Editing a minibinder against the ferric uptake regulation protein of Staphylococcus epidermidis

Target sequence: MNTNDAIKVLKENGLKYTDKRKDMLDIFVKEDKYLNAKHIQQQMDKDYPGISFDTVYRNLHLFKDLGIIESTELDGEMKFRIACTNHHHHHFICENCGETKVIDFCPIEKIKSQLPNVNIHTHKLEVYGICEECQRKAN

Starting binder: NLPGNISEEEKRRFMALFRRRAEEKARAKGISIEEFWRNPEVQEASRNLGRSLERMPSEEAALREVEMYVQMALDLWNSR

Computed backbone of the complex, before any changes:
Amino acid sequence: MNTNDAIKVLKENGLKYTDKRKDMLDIFVKEDKYLNAKHIQQQMDKDYPGISFDTVYRNLHLFKDLGIIESTELDGEMKFRIACTNHHHHHFICENCGETKVIDFCPIEKIKSQLPNVNIHTHKLEVYGICEECQRKAN
Amino acid sequence: NLPGNISEEEKRRFMALFRRRAEEKARAKGISIEEFWRNPEVQEASRNLGRSLERMPSEEAALREVEMYVQMALDLWNSR
Repeated sequence: MNTNDAIKVLKENGLKYTDKRKDMLDIFVKEDKYLNAKHIQQQMDKDYPGISFDTVYRNLHLFKDLGIIESTELDGEMKFRIACTNHHHHHFICENCGETKVIDFCPIEKIKSQLPNVNIHTHKLEVYGICEECQRKAN
Repeated sequence: NLPGNISEEEKRRFMALFRRRAEEKARAKGISIEEFWRNPEVQEASRNLGRSLERMPSEEAALREVEMYVQMALDLWNSR
């Protein structure tokens, strides 16, 4: 997801555009990795001296609730990253035991290039096979 | 009967809930509770929650606010 797409999601949900929100989203798009909230505050402080952690954290949760960013807990700390354009998780599904694994890859932009002049609303992509544990048990 | 904000008594209960949940998570991660509450950024987050709860229109909104501040306090501790 790029910054303009993220701003569009904000507007579609009735939320006000602000320069702080745009600049915060630009950090996520530029770095494109999991970042903690203190890192975001430190980057924002350069252009917004004295920006509070509360202000940063509240906007991160707003973006998370809207699907603009994703979160995970790593080493006891929340980390955040820009979301995939379609906000979908694709899955591997074990045909033997039903175990699922998330695939952090979405091919929709490449598929769109093959379908000019259509309006794509949704898609599904799932990968089926046998998980590591079930393969081990079969031997 | 509240078209408006939660009561002072409800605010006190939600502040107590915040403290309890933050301590539970801190203990689970092996953090000293005494040192956790001495952290100036954690203290500021606690004060900010108190002010934010004054504006909460319902217990459900207050609960969501508490949950956010519990995570915020722990993240402030972990980034020190």

All structures and outcomes here are a model's predictions, plausible but never checked by experiment.

1. The first round changed binder K to L at position 29, N to K at 78 and S to N at 79. In helix 1, K29 had formed a salt bridge with target E73. In helix 4, N78 had hydrogen-bonded to the target's G76 backbone and touched its E77, while S79 lay against target K38. The way I see it, the trio was a large predicted gain for binding, and it became the working design. L29 met target G76, K78 moved its hydrogen bond to the target's D75 backbone, and N79 added bonds to target N36 and E77. Binder Q71 also bonded to the target's G76 backbone. The richer polar network may have helped, but no single edit can take the credit.

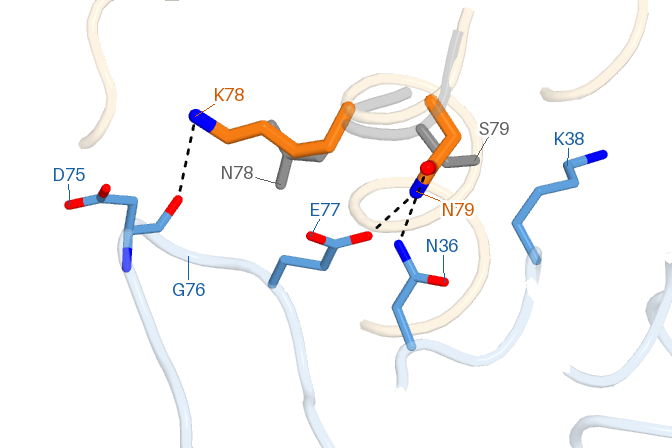
N to K at 78 and S to N at 79, with old side chains gray, new ones orange, and target N36, K38, D75, G76 and E77 blue. Throughout, dashed lines are the polar contacts of just the one model drawn; some don't hold up in repeat predictions, and the text doesn't count them.

2. Next came K to I at position 78, replacing the lysine that bonded to the target's D75 backbone and touched its E77. The thing to know about this edit is that it slightly strengthened the modelled interaction, so it was kept. I78 gave up the hydrogen bond and rested on target G76 and E77, suggesting that compact nonpolar packing suited this loop a little better.

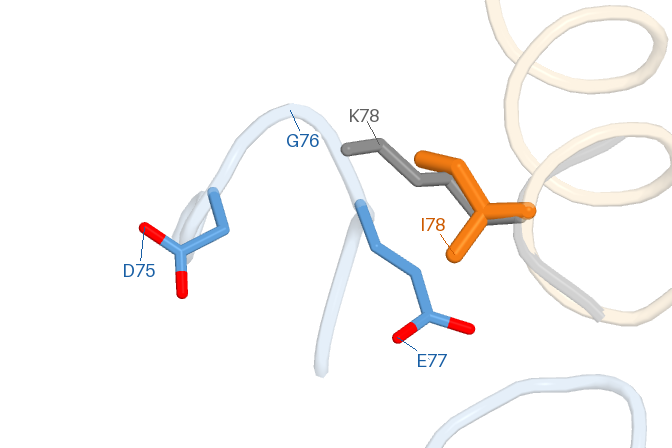
K to I at 78, beside target D75, G76 and E77.

3. This round combined M to L at position 68, D to Y at 75 and L to F at 76. Binder M68 had covered target Y57, R58 and H61, and L76 had touched target F53. Binder D75 had hydrogen-bonded to the target's Y57 and M78 backbone. With these edits included, the binder was predicted to fall far short of the working design. The model could not place it reliably, so there were no new contacts to read. Losing the aspartate's bonds is one possible cause.

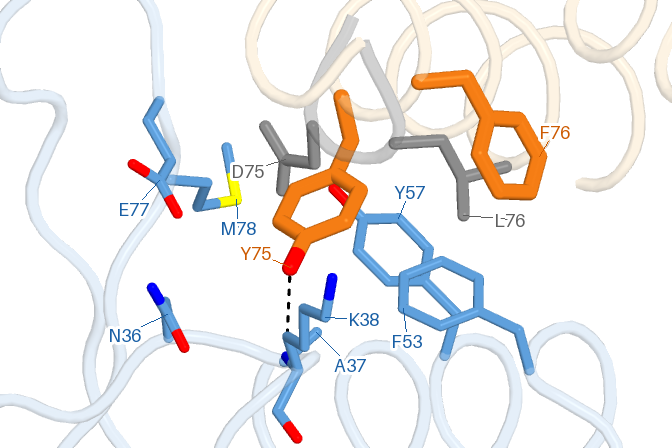
D to Y at 75 and L to F at 76, with target residues including F53, Y57 and M78.

4. The edit Q to W at position 71 replaced a glutamine that bonded to the target's G76 backbone and lay against its M78. It would seem that this left predicted affinity much lower, and it was dropped. W71 touched target Y57, E73 and M78, but the backbone bond vanished, as did the salt bridge from binder E41 to target K38. Helix 1 now reached target C97, so the bulky ring probably pushed the binder into a different position.

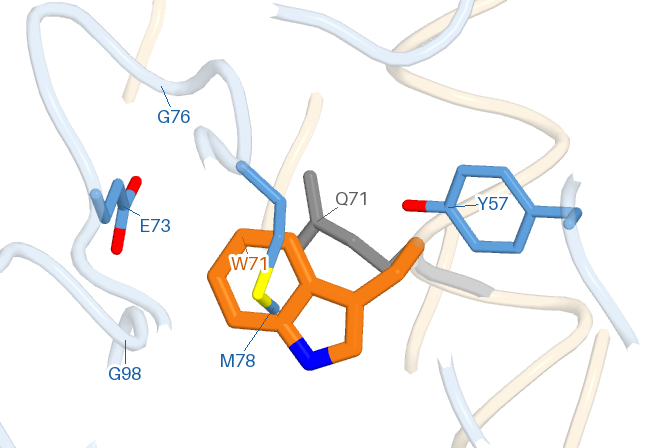
Q to W at 71, with the old binder laid onto the new pose, near target Y57, E73, G76 and M78.

5. Position 78 went from I to W, where isoleucine had rested on target G76 and E77. I read this as a predicted loss for binding, so I78 stayed. W78 lay against target D75 and E77 and hydrogen-bonded to the latter. Those contacts don't explain the loss, though the ring may have been too large to sit comfortably.

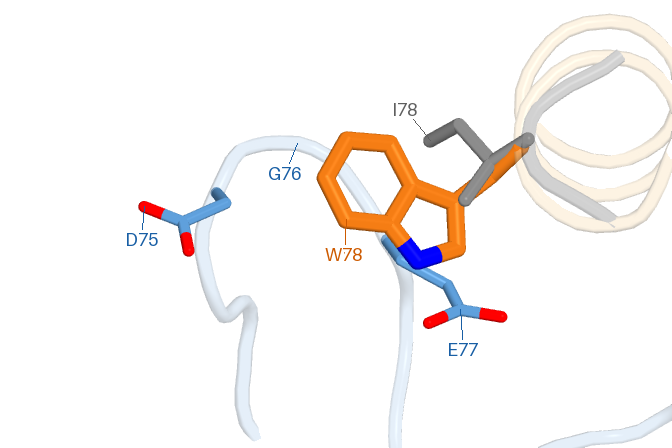
I to W at 78, next to target D75, G76 and E77.

6. Three edits came together: E to W at position 65, L to W at 76 and I to K at 78. E65 had formed a salt bridge with target R58, L76 had touched target F53, and I78 had met target G76 and E77. The thing to know about this set is that it weakened the computed interaction and was discarded. W65 only grazed target R58, W76 stayed on target F53, and K78 regained its backbone bond. Binder E41, Y69 and N79 lost polar links to target K38, R58 and N36, respectively, which plausibly contributed. Lysine at 78 had already looked slightly inferior.

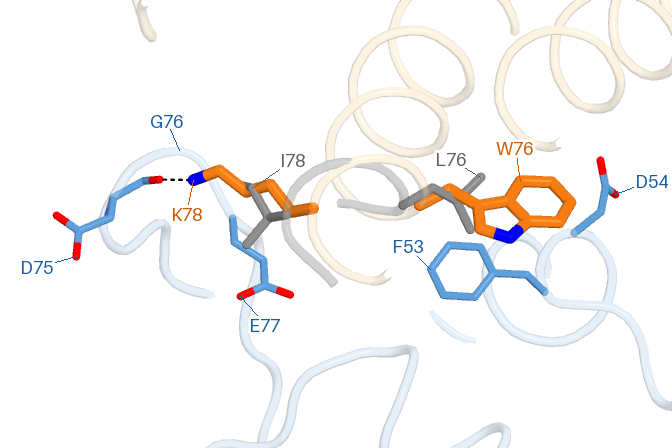
I to K at 78 and L to W at 76, with target F53, D54, D75, G76 and E77.

7. The edit L to I at position 74 altered a helix 4 residue that only brushed target G76. With it included, the binder was expected to bind slightly better than the working design, and it was carried forward. I74 made the same glancing contact, while binder Y69 stopped packing against target D54. The contacts offer no clear reason for the gain.

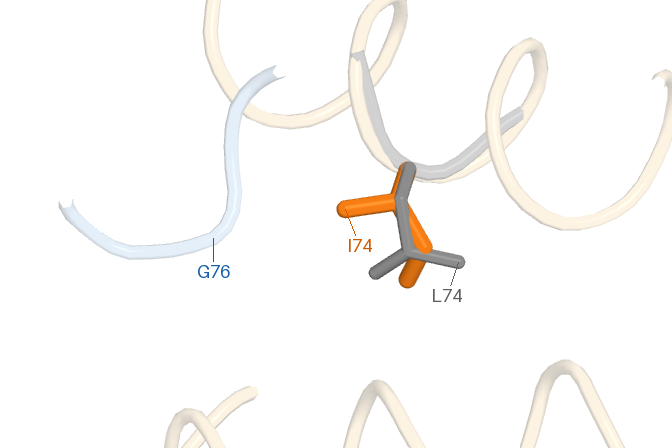
L to I at 74, near target G76.

8. In helix 1, A to R at position 28 changed a residue with no lasting target contact. It would seem that predicted affinity stayed about where it was, and alanine was retained. R28 found no steady partner either, which probably explains the result. Contacts gained elsewhere, including a salt bridge from binder R64 to target D65, brought no evident benefit.

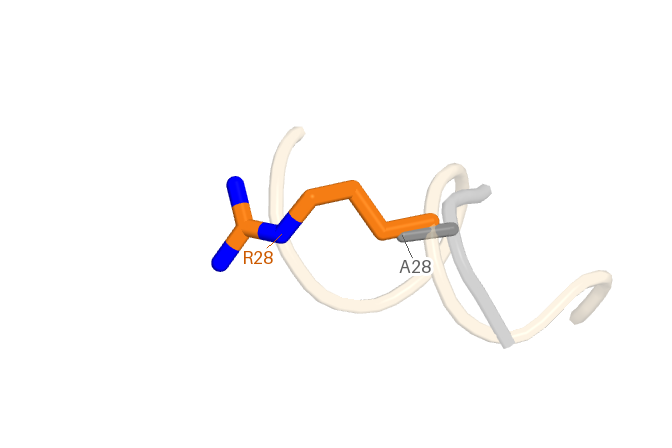
A to R at 28, with no target residue close enough to draw.

9. The edit I to N at position 78 restored the starting residue in place of an isoleucine now touching target E77. To my eye, this was a loss for modelled binding, and it was not kept. N78 only skimmed target D75, G76 and E77, and binder D75 sat close to the like-charged target E77. Poorer packing and some repulsion may both have mattered.

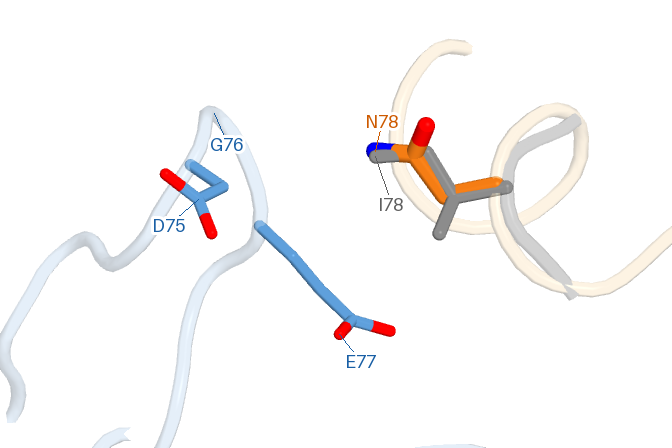
I to N at 78, alongside target D75, G76 and E77.

10. In helix 3, S to W at position 52 removed a serine that hydrogen-bonded to target R58. The thing to know here is that the edit strengthened the predicted interaction, and it joined the working design. W52 lay against target R58, while binder N48 and Y69 gained packing on target D54. A broad aromatic face suits arginine's flat charged group, and it likely offered more than serine's hydrogen bond had.

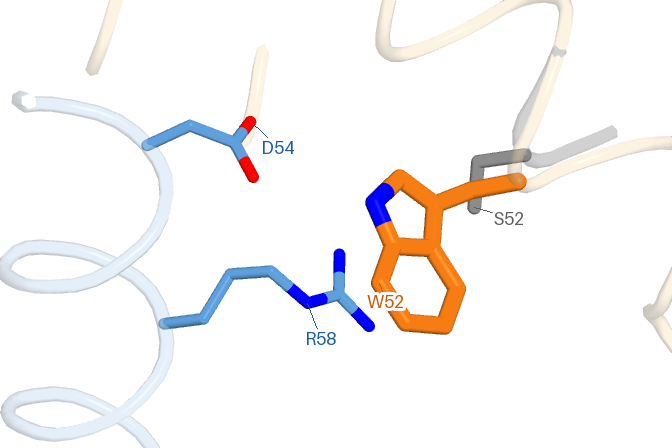
S to W at 52, with target D54 and R58.

11. This round made K to R at position 25, Q to W at 71 and D to V at 75. Binder K25 had paired with target E73, Q71 had bonded to the target's G76 backbone, and binder D75 to the target's Y57 and M78 backbone. As long as all three were present, the binder was predicted to trail the working design badly, so none was kept. R25 hardly reached target E73, while W71 and V75 made packing contacts without the old hydrogen bonds. W71 had been very costly alone, so the other edits' share is unknown.

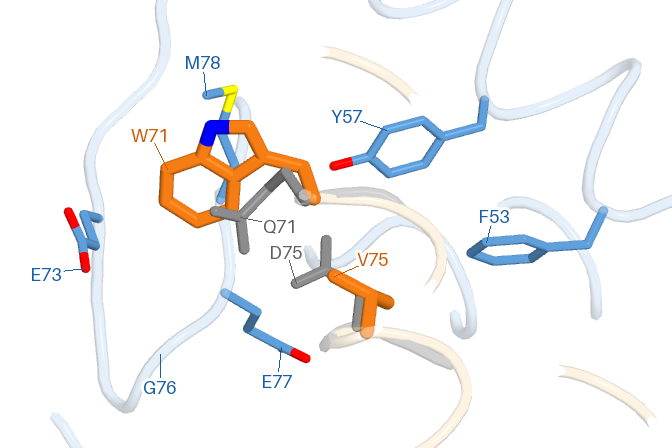
Q to W at 71 and D to V at 75, among target F53, Y57, E73, G76, E77 and M78.

12. The edit M to Q at position 72 replaced a methionine lying across target F53, D54 and Y57. Computed affinity appeared about unchanged, and M72 stayed. Q72 lost target D54 but still touched both aromatic rings, and its backbone hydrogen-bonded to target Y57. Glutamine's similar length probably preserved enough of the fit.

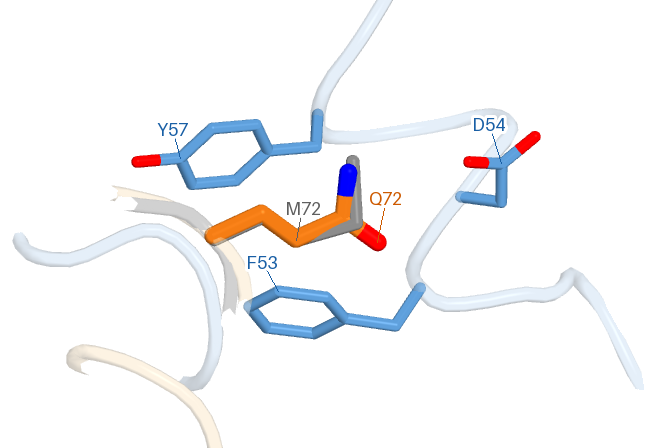
M to Q at 72, by target F53, D54 and Y57.

13. Next was I to Y at position 74, where isoleucine had just grazed target G76. The way I see it, this was a non-event for predicted binding, and it was not adopted. Y74 bonded to the target's D75 backbone and touched its G76 and E77. However, binder L29 lost target G76, and binder D75 came near the negative target E77, so gains and losses may have cancelled.

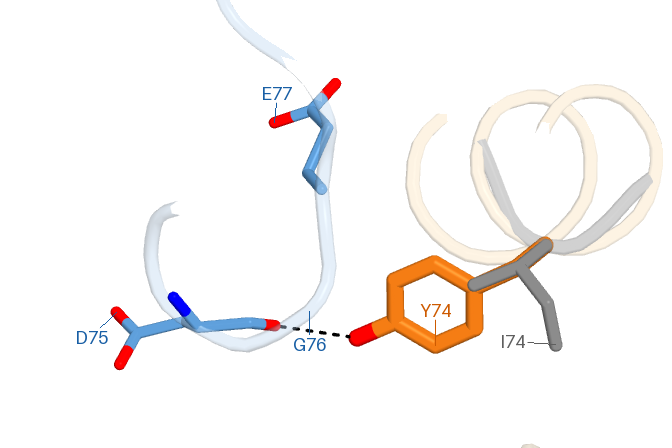
I to Y at 74, near target D75, G76 and E77.

14. The edit M to Q at position 68 changed the residue spanning target Y57, R58 and H61. What to know about this one is that it weakened the modelled interaction, so M68 remained. Q68 kept target Y57 and H61 but lost R58, and binder Y69 lost its packing on target D54. Methionine's flexible, nonpolar chain likely filled this patch better than an amide could.

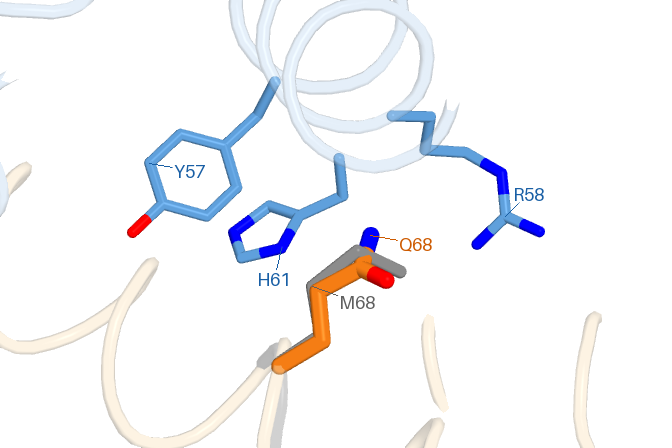
M to Q at 68, with target Y57, R58 and H61.

15. This round combined W to D at position 52, M to E at 68 and D to T at 75. W52 had rested on target R58, M68 had spanned target Y57, R58 and H61, and binder D75 had bonded to target Y57 and M78. Carrying these edits, the binder was expected to bind far more weakly than the working design, and they were dropped. No dependable bound arrangement emerged. Acids near an arginine might look attractive, but they probably could not offset disturbing so much packing and hydrogen bonding at once.

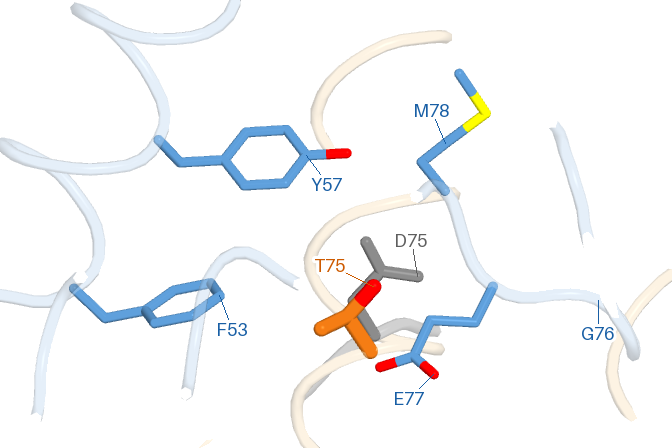
D to T at 75, with target F53, Y57, G76, E77 and M78.

16. The edit I to S at position 6 fell in a binder loop with no steady hold on the target. It would seem to have left predicted affinity about level, and I6 stayed. S6 likewise made no regular contact. Binder N48 and W52 lost their packing on target D54 and R58 without apparent cost, a caution against leaning too hard on any one modelled contact.

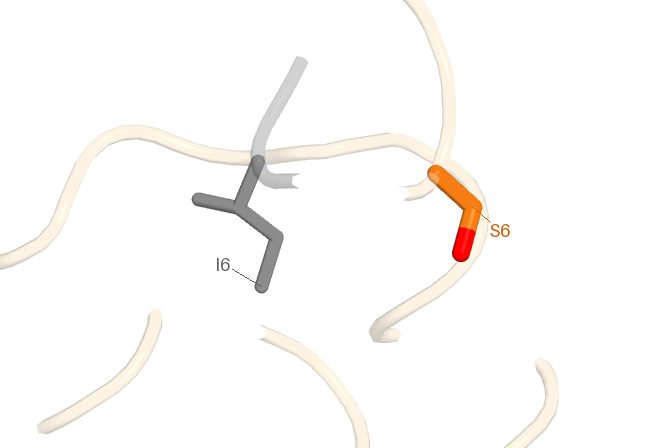
I to S at 6, with the old binder laid onto the new pose and no target residue near enough to draw.

17. Now tried alone, E to W at position 65 removed the glutamate paired with target R58. As I see it, this made little difference to predicted binding, and E65 was retained. W65 lay against target R58, perhaps making up for that salt bridge and for the lost links from binder E41 to target K38 and binder Y69 to target R58.

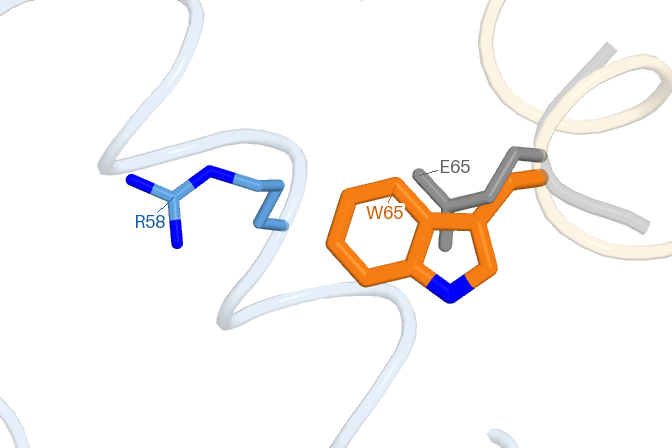
E to W at 65, beside target R58.

18. The edit I to R at position 78 replaced the isoleucine resting on target E77. The thing to know is that it weakened the predicted interaction, so it was dropped. R78 touched target E77 without forming a salt bridge and, like lysine, bonded to the target's D75 backbone. Binder Y69 also lost packing on target D54. The new bond may not have repaid the cost of pinning down a long, charged chain.

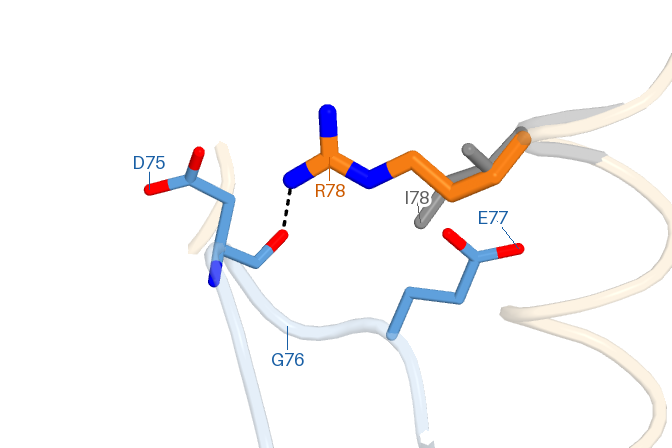
I to R at 78, with target D75, G76 and E77.

The best design overall came from round 10 and was predicted to bind far better than the start, with a confidently modelled interface. It carried K to L at position 29, S to W at 52, L to I at 74, N to I at 78 and S to N at 79.

Final binder: NLPGNISEEEKRRFMALFRRRAEEKARALGISIEEFWRNPEVQEASRNLGRWLERMPSEEAALREVEMYVQMAIDLWINR

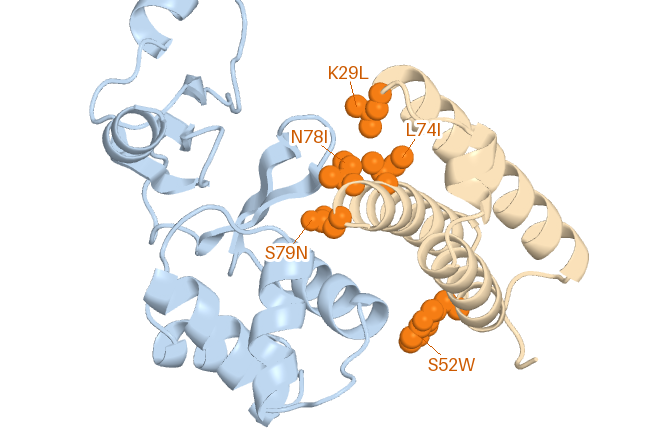
The whole final complex, with the target pale blue, the binder pale orange and side chains that differ from the start as orange spheres.

The predictions favor a binder whose helix 4 covers the target's helical patch of F53, D54, Y57, R58 and H61. That means flexible, nonpolar methionine at binder position 68, methionine or glutamine at 72, and an aromatic face at 52 in helix 3 against target R58. Binder Y69 and L76 also sat on this patch, though neither was edited alone, and position 65 accepted glutamate or tryptophan.

Along target G76 to M78, the predictions favor hydrogen-bonding side chains of modest size: binder Q71 and, on the weaker evidence of combined edits, binder D75 and N79. They also favor compact, nonpolar isoleucine at 78 and, slightly, isoleucine over leucine at 74. They argue against tryptophan at 71, glutamine at 68, and polar, positively charged or very bulky residues at 78. Replacing binder D75 also looks risky, since every combination that did so was predicted to bind far worse.